# Nanobody swaps against a Thermotogae repeat domain protein

The target is a bacterial repeat domain-containing protein from Thermotogae.

Target sequence: MRNGWYTDGEKLSEDLPYTFNTSDWLPTQGVTDTLPIVAWFPPVFYHFNVVANPPEGGEVMESGVFIYGAPMTLGAIPNDNYVFRNWTFEGAEFSDNPLWEGNSTFFLARSTCIGCTEFTIVGNFDLDVPDTITVNLRAEPPEGGEVSGGGKFSKGSSTTISAVPNSGYEFSGWYFDPCGSPFSDSQTLTLSNLQVDWALFASFHKPF

Starting nanobody, numbered sequentially along the chain: EVQLVESGGGLVQAGGSLRLSCVASGIIISRSLMAWYRQPPGNERDWVATIPGDQLYYADSVKGRFTVSRDNAKNTLYLQMNSLEPEDTATYYCWDNKNDIWGQGTLVTVSS

All structures and binding effects here are computed predictions, not measurements.

## Design 1: p.Gly53Ile

Gly53, in the nanobody's CDR2, only grazes target Gln195 and Val196. With isoleucine there, the design heavily underperforms its parent, the starting nanobody, in silico. No reliable binding pose emerges. The loop may need glycine's flexibility, or may lack room for a branched side chain.

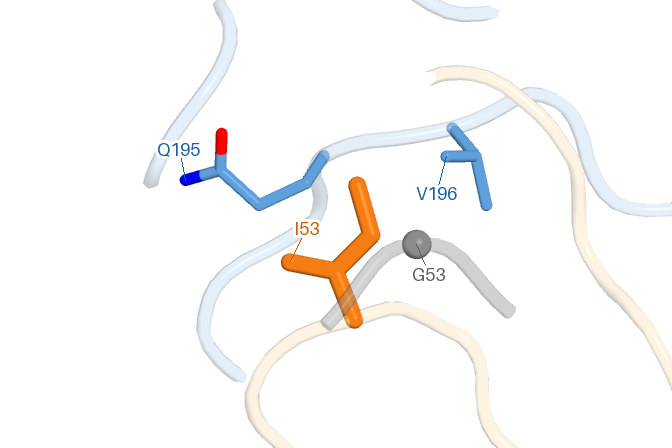
p.Gly53Ile near target Gln195 and Val196, with the old side chain in gray, the new one in orange and target residues in blue. Here and below, any dashes link polar atoms that lie close in one sampled model; some don't hold up in repeat predictions, and the text doesn't count them.

## Design 2: p.Arg31Val and p.Tyr57Val

CDR1's Arg31 hydrogen-bonds to the backbone of target Asp128, while CDR2's Tyr57 rests against target Phe183 and Trp198. In silico, the double swap underperforms the parent by a wide margin. The complex cannot be modelled with confidence. Valine offers neither arginine's hydrogen bonding nor tyrosine's broad ring, so either loss could be responsible.

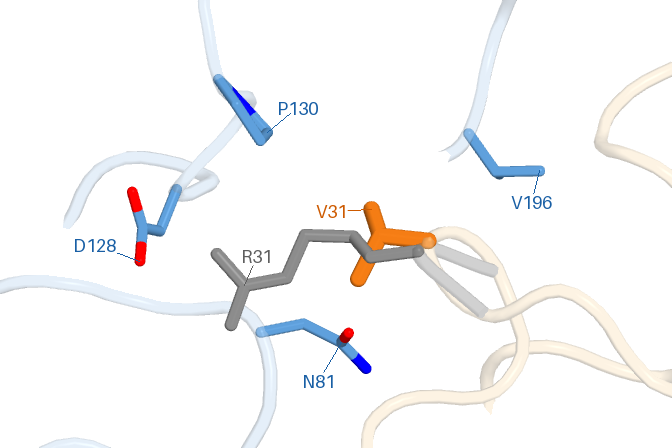
p.Arg31Val overlaid on the parent's pose, with target Asn81, Asp128, Pro130 and Val196.

## Design 3: p.Leu33Gly and p.Tyr57Phe

Leu33 in CDR1 sits against target Phe176 and Trp198, and binder Tyr57 meets target Phe183 and Trp198. This pair of swaps greatly underperforms the parent in silico, leaving no dependable pose. Removing leucine's whole side chain seems more disruptive than removing a hydroxyl, but this design cannot separate the two.

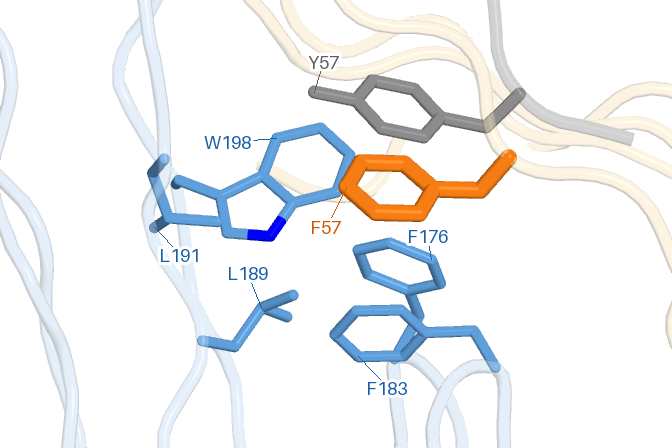
p.Tyr57Phe with target Phe176, Phe183, Leu189, Leu191 and Trp198.

## Design 4: p.Leu33Trp

Binder Leu33, which contacts target Phe176 and Trp198, becomes a large aromatic. The result underperforms the parent badly in silico. Its placement on the target is uncertain, perhaps because an indole is too bulky for the space leucine fills.

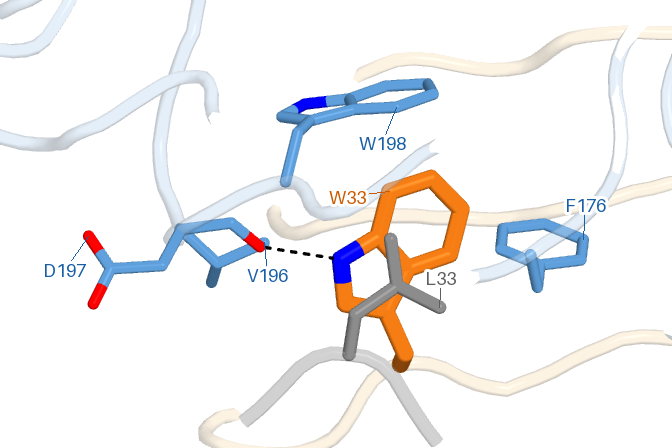
p.Leu33Trp with target Phe176, Val196, Asp197 and Trp198.

## Design 5: p.Tyr57Thr

Threonine keeps a hydroxyl at binder position 57 but drops the ring that touches target Phe183 and Trp198. In silico, it underperforms the parent. No convincing pose is found, which suggests that a short polar side chain cannot stand in for the ring.

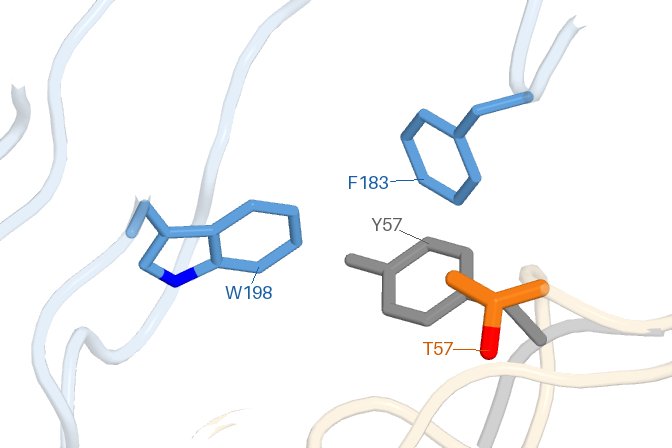
p.Tyr57Thr overlaid on the parent's pose, beside target Phe183 and Trp198.

## Design 6: p.Ser32Phe

Ser32 in CDR1 makes only glancing contact with target Val196. Phenylalanine here outperforms the starting nanobody in silico, and this design becomes the parent.

The new ring lies against target Asn81, and binder Ile28 picks up a contact with target Leu127. The larger side chain probably helps CDR1 settle against more of the target's surface.

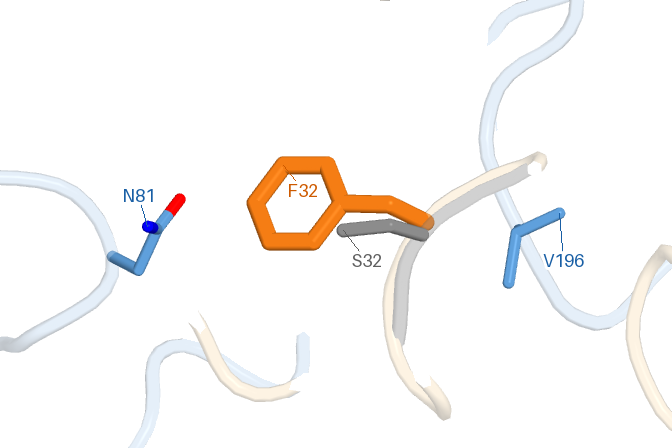
p.Ser32Phe with target Asn81 and Val196, the old binder superimposed on the new pose.

## Design 7: p.Asn97Gln

Asn97 in CDR3 hydrogen-bonds to the backbone of target Ala199, a strand residue. Lengthened by one methylene, it gives a design that outperforms the parent in silico, so the swap is carried forward.

Gln97 hydrogen-bonds to the backbones of target Phe176 and Ala199, and also nestles against Ala199. Elsewhere, binder Trp47 gains contact with target Pro182, while binder Phe32 loses its packing with target Asn81. Extra reach plausibly lets the amide bridge separate stretches of target backbone.

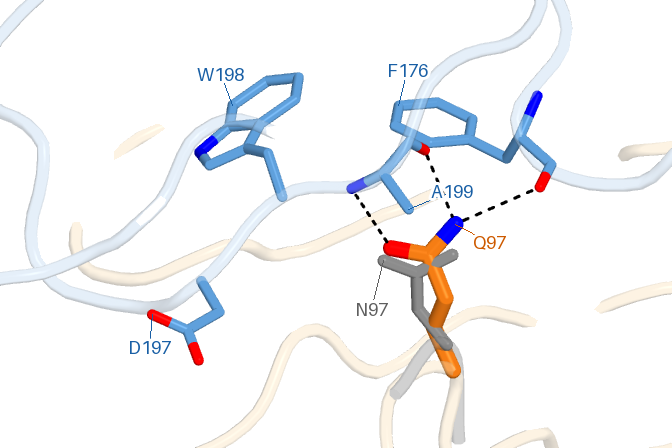
p.Asn97Gln with target Phe176, Asp197, Trp198 and Ala199.

## Design 8: p.Leu33Pro

Proline replaces the binder leucine that lies against target Phe176 and Trp198. The design underperforms the parent severely in silico. Pro33 touches target Val196 in place of those aromatics. It likely lacks the reach to cover them, and may also strain the binder's backbone.

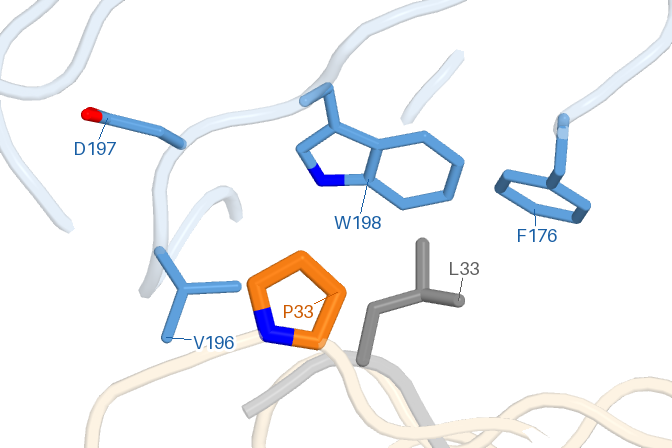
p.Leu33Pro with target Phe176, Val196, Asp197 and Trp198.

## Design 9: p.Tyr57Phe

This swap removes only the hydroxyl from binder Tyr57, the partner of target Phe183 and Trp198. In silico, the design performs about level with the parent, which keeps its tyrosine.

Phe57 contacts the same target residues, so the ring appears to be what matters. That points toward p.Leu33Gly as the problem in design 3, although the parent there is different.

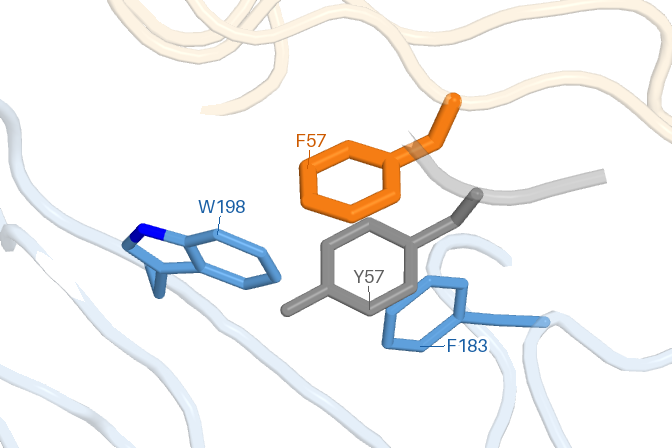
p.Tyr57Phe beside target Phe183 and Trp198.

## Design 10: p.Leu33Trp

Tryptophan again replaces binder Leu33 against target Phe176 and Trp198, now in a parent carrying Phe32 and Gln97. It underperforms that parent in silico.

Trp33 keeps both aromatic contacts and adds target Val196. However, framework Tyr37 loses its hydrogen bond to the backbone of target Asp177, and framework Trp47 loses target Pro182. The bulk may shift the nanobody, gaining a local contact at the expense of others.

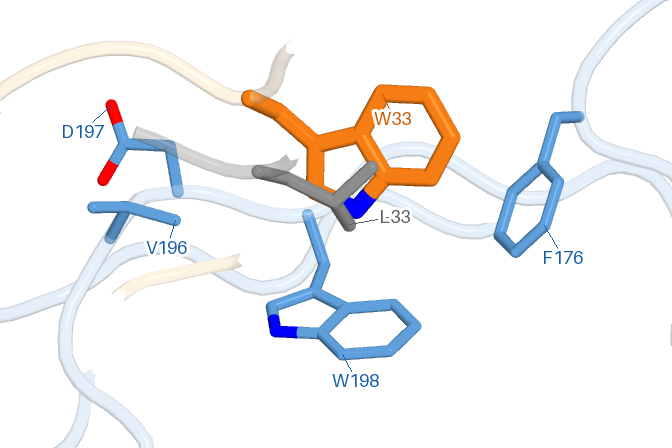
p.Leu33Trp among target Phe176, Val196, Asp197 and Trp198.

## Design 11: p.Arg31Asn and p.Pro52Ala

In the current parent, binder Arg31 leans on target Val129, and CDR2's Pro52 on target Trp198. Together the swaps outperform the parent in silico, and both are kept.

Asn31 only brushes target Leu127, Val129 and Val196, while Ala52 retains the Trp198 contact. Binder Asp54 gains a hydrogen bond to target Asn193. Binder Tyr37 moves its packing and its hydrogen bond to the target backbone from Asp177 to Pro178, and binder Gln97 loses its bond to the backbone of target Phe176. The smaller residues may let the interface reseat, but neither swap can be credited alone.

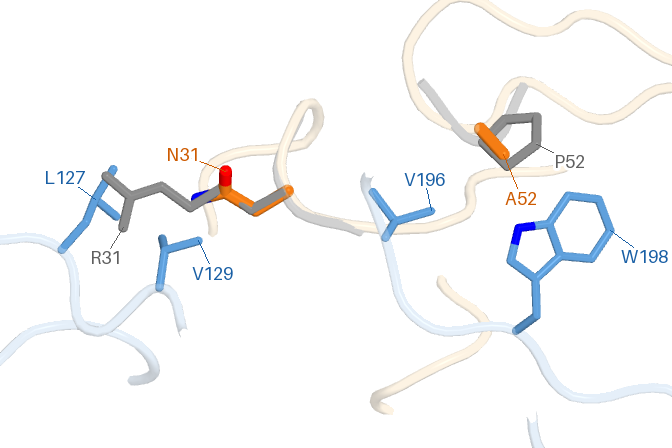
p.Arg31Asn and p.Pro52Ala with target Leu127, Val129, Val196 and Trp198, the old binder superimposed on the new pose.

## Design 12: p.Leu33Asp

Aspartate brings a negative charge to where binder Leu33 meets target Phe176 and Trp198. In silico, this design underperforms the parent drastically. It has no trustworthy pose, probably because burying a carboxylate against nonpolar rings strips away its water without supplying a polar partner.

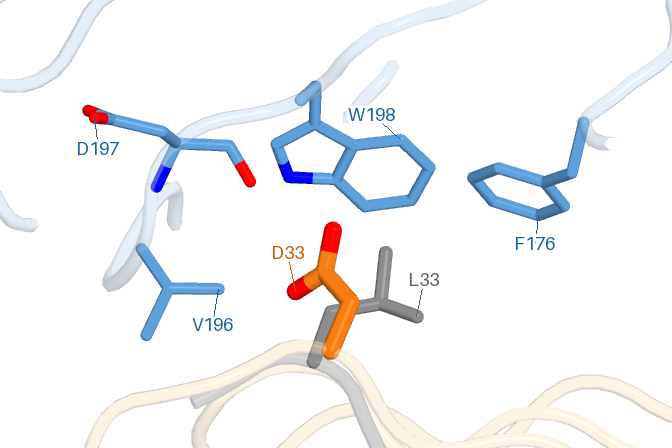
p.Leu33Asp with target Phe176, Val196, Asp197 and Trp198.

## Design 13: p.Ala52Trp

Binder Ala52, in contact with target Trp198, grows from a methyl to an indole side chain. The swap underperforms the parent by a long way in silico, and no clear binding mode is predicted. Since proline and alanine both fit here, crowding is the likely cause.

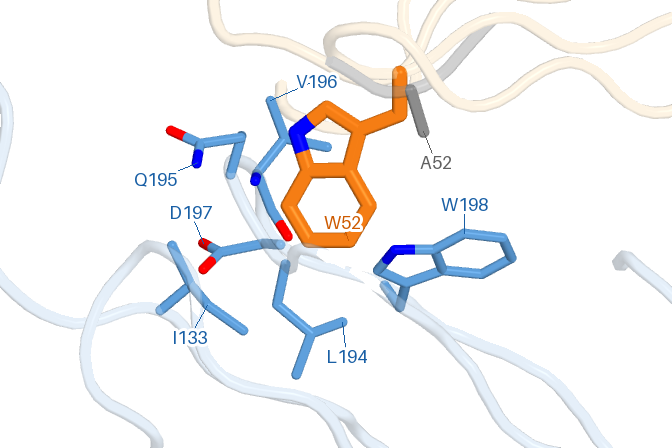
p.Ala52Trp overlaid on the parent's pose, with target Ile133 and Leu194 through Trp198.

## Design 14: p.Leu33Tyr and p.Tyr57Val

Binder Leu33 and Tyr57 share target Trp198, and also touch target Phe176 and Phe183, respectively. Changing both yields a design that sharply underperforms the parent in silico. Its pose is unresolved. Added bulk at 33 and a missing ring at 57 could each contribute.

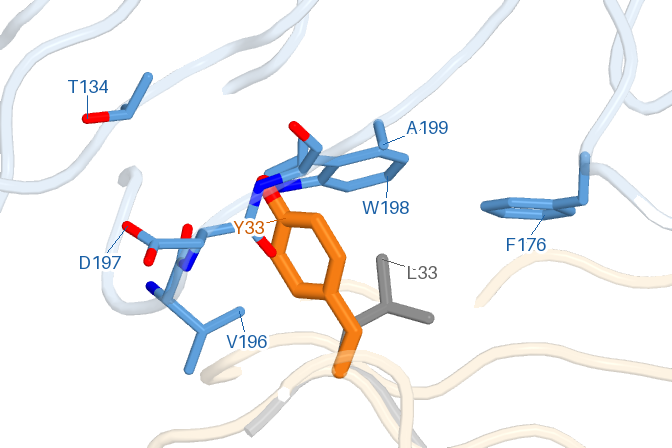
p.Leu33Tyr overlaid on the parent's pose, with target Thr134, Phe176 and Val196 through Ala199.

## Design 15: p.Gln97Phe

Binder Gln97 lies against target Phe176 and Ala199 and hydrogen-bonds to the latter's backbone. With phenylalanine there, the design strongly underperforms the parent in silico.

Phe97 contacts target Trp198 and Ala199, but no longer Phe176, and its ring cannot make the hydrogen bond. Binder Trp95 also loses contact with target Asp177. Hydrophobic bulk seems a poor substitute for an amide facing the target's backbone.

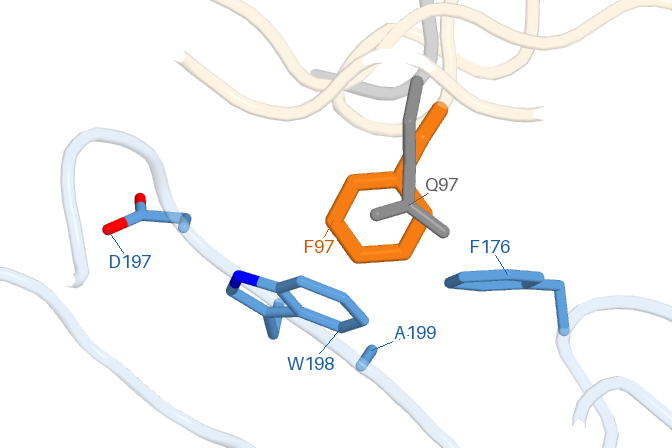
p.Gln97Phe with target Phe176, Asp197, Trp198 and Ala199.

## The final nanobody: p.Arg31Asn, p.Ser32Phe, p.Pro52Ala and p.Asn97Gln

Design 11 is the best overall. It far outperforms the starting nanobody in silico, and its interface is predicted with confidence.

Final sequence: EVQLVESGGGLVQAGGSLRLSCVASGIIISNFLMAWYRQPPGNERDWVATIAGDQLYYADSVKGRFTVSRDNAKNTLYLQMNSLEPEDTATYYCWDQKNDIWGQGTLVTVSS

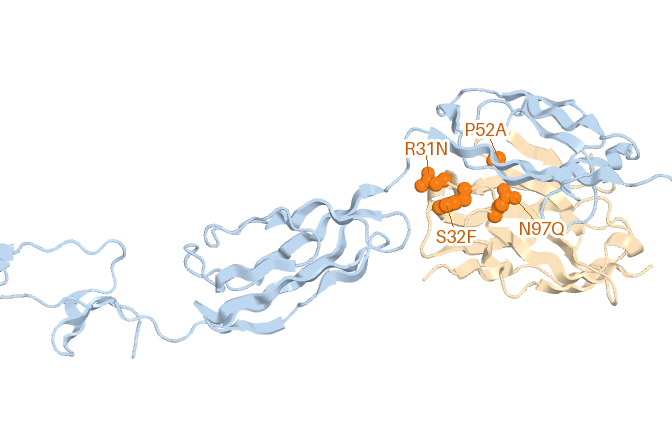
The whole final complex, with the target in pale blue, the binder in pale orange and side chains that differ from the start as orange spheres.

## What this target wants from a binder

The predictions favor a close fit around target Phe176, Phe183 and Trp198. On the binder, that means leucine at 33, a compact residue at 52, and an aromatic ring at 57, where the hydroxyl looks optional. Binder Trp47, Thr50 and Trp95 also touch this patch, though no swap tests them.

Around that core, the predictions favor glutamine at binder position 97 to hydrogen-bond with the target backbone, phenylalanine over serine at 32, and Asn31 together with Ala52. The final model also has polar links that no swap probes: binder Tyr37, Asp46 and Asp54 hydrogen-bond to target Pro178, Ser181 and Asn193, respectively, and binder Lys98 forms a salt bridge with target Asp197.

For predicted binding, avoid tryptophan, proline or aspartate at binder position 33, bulky side chains at 52 or 53, loss of the ring at 57, and phenylalanine at 97.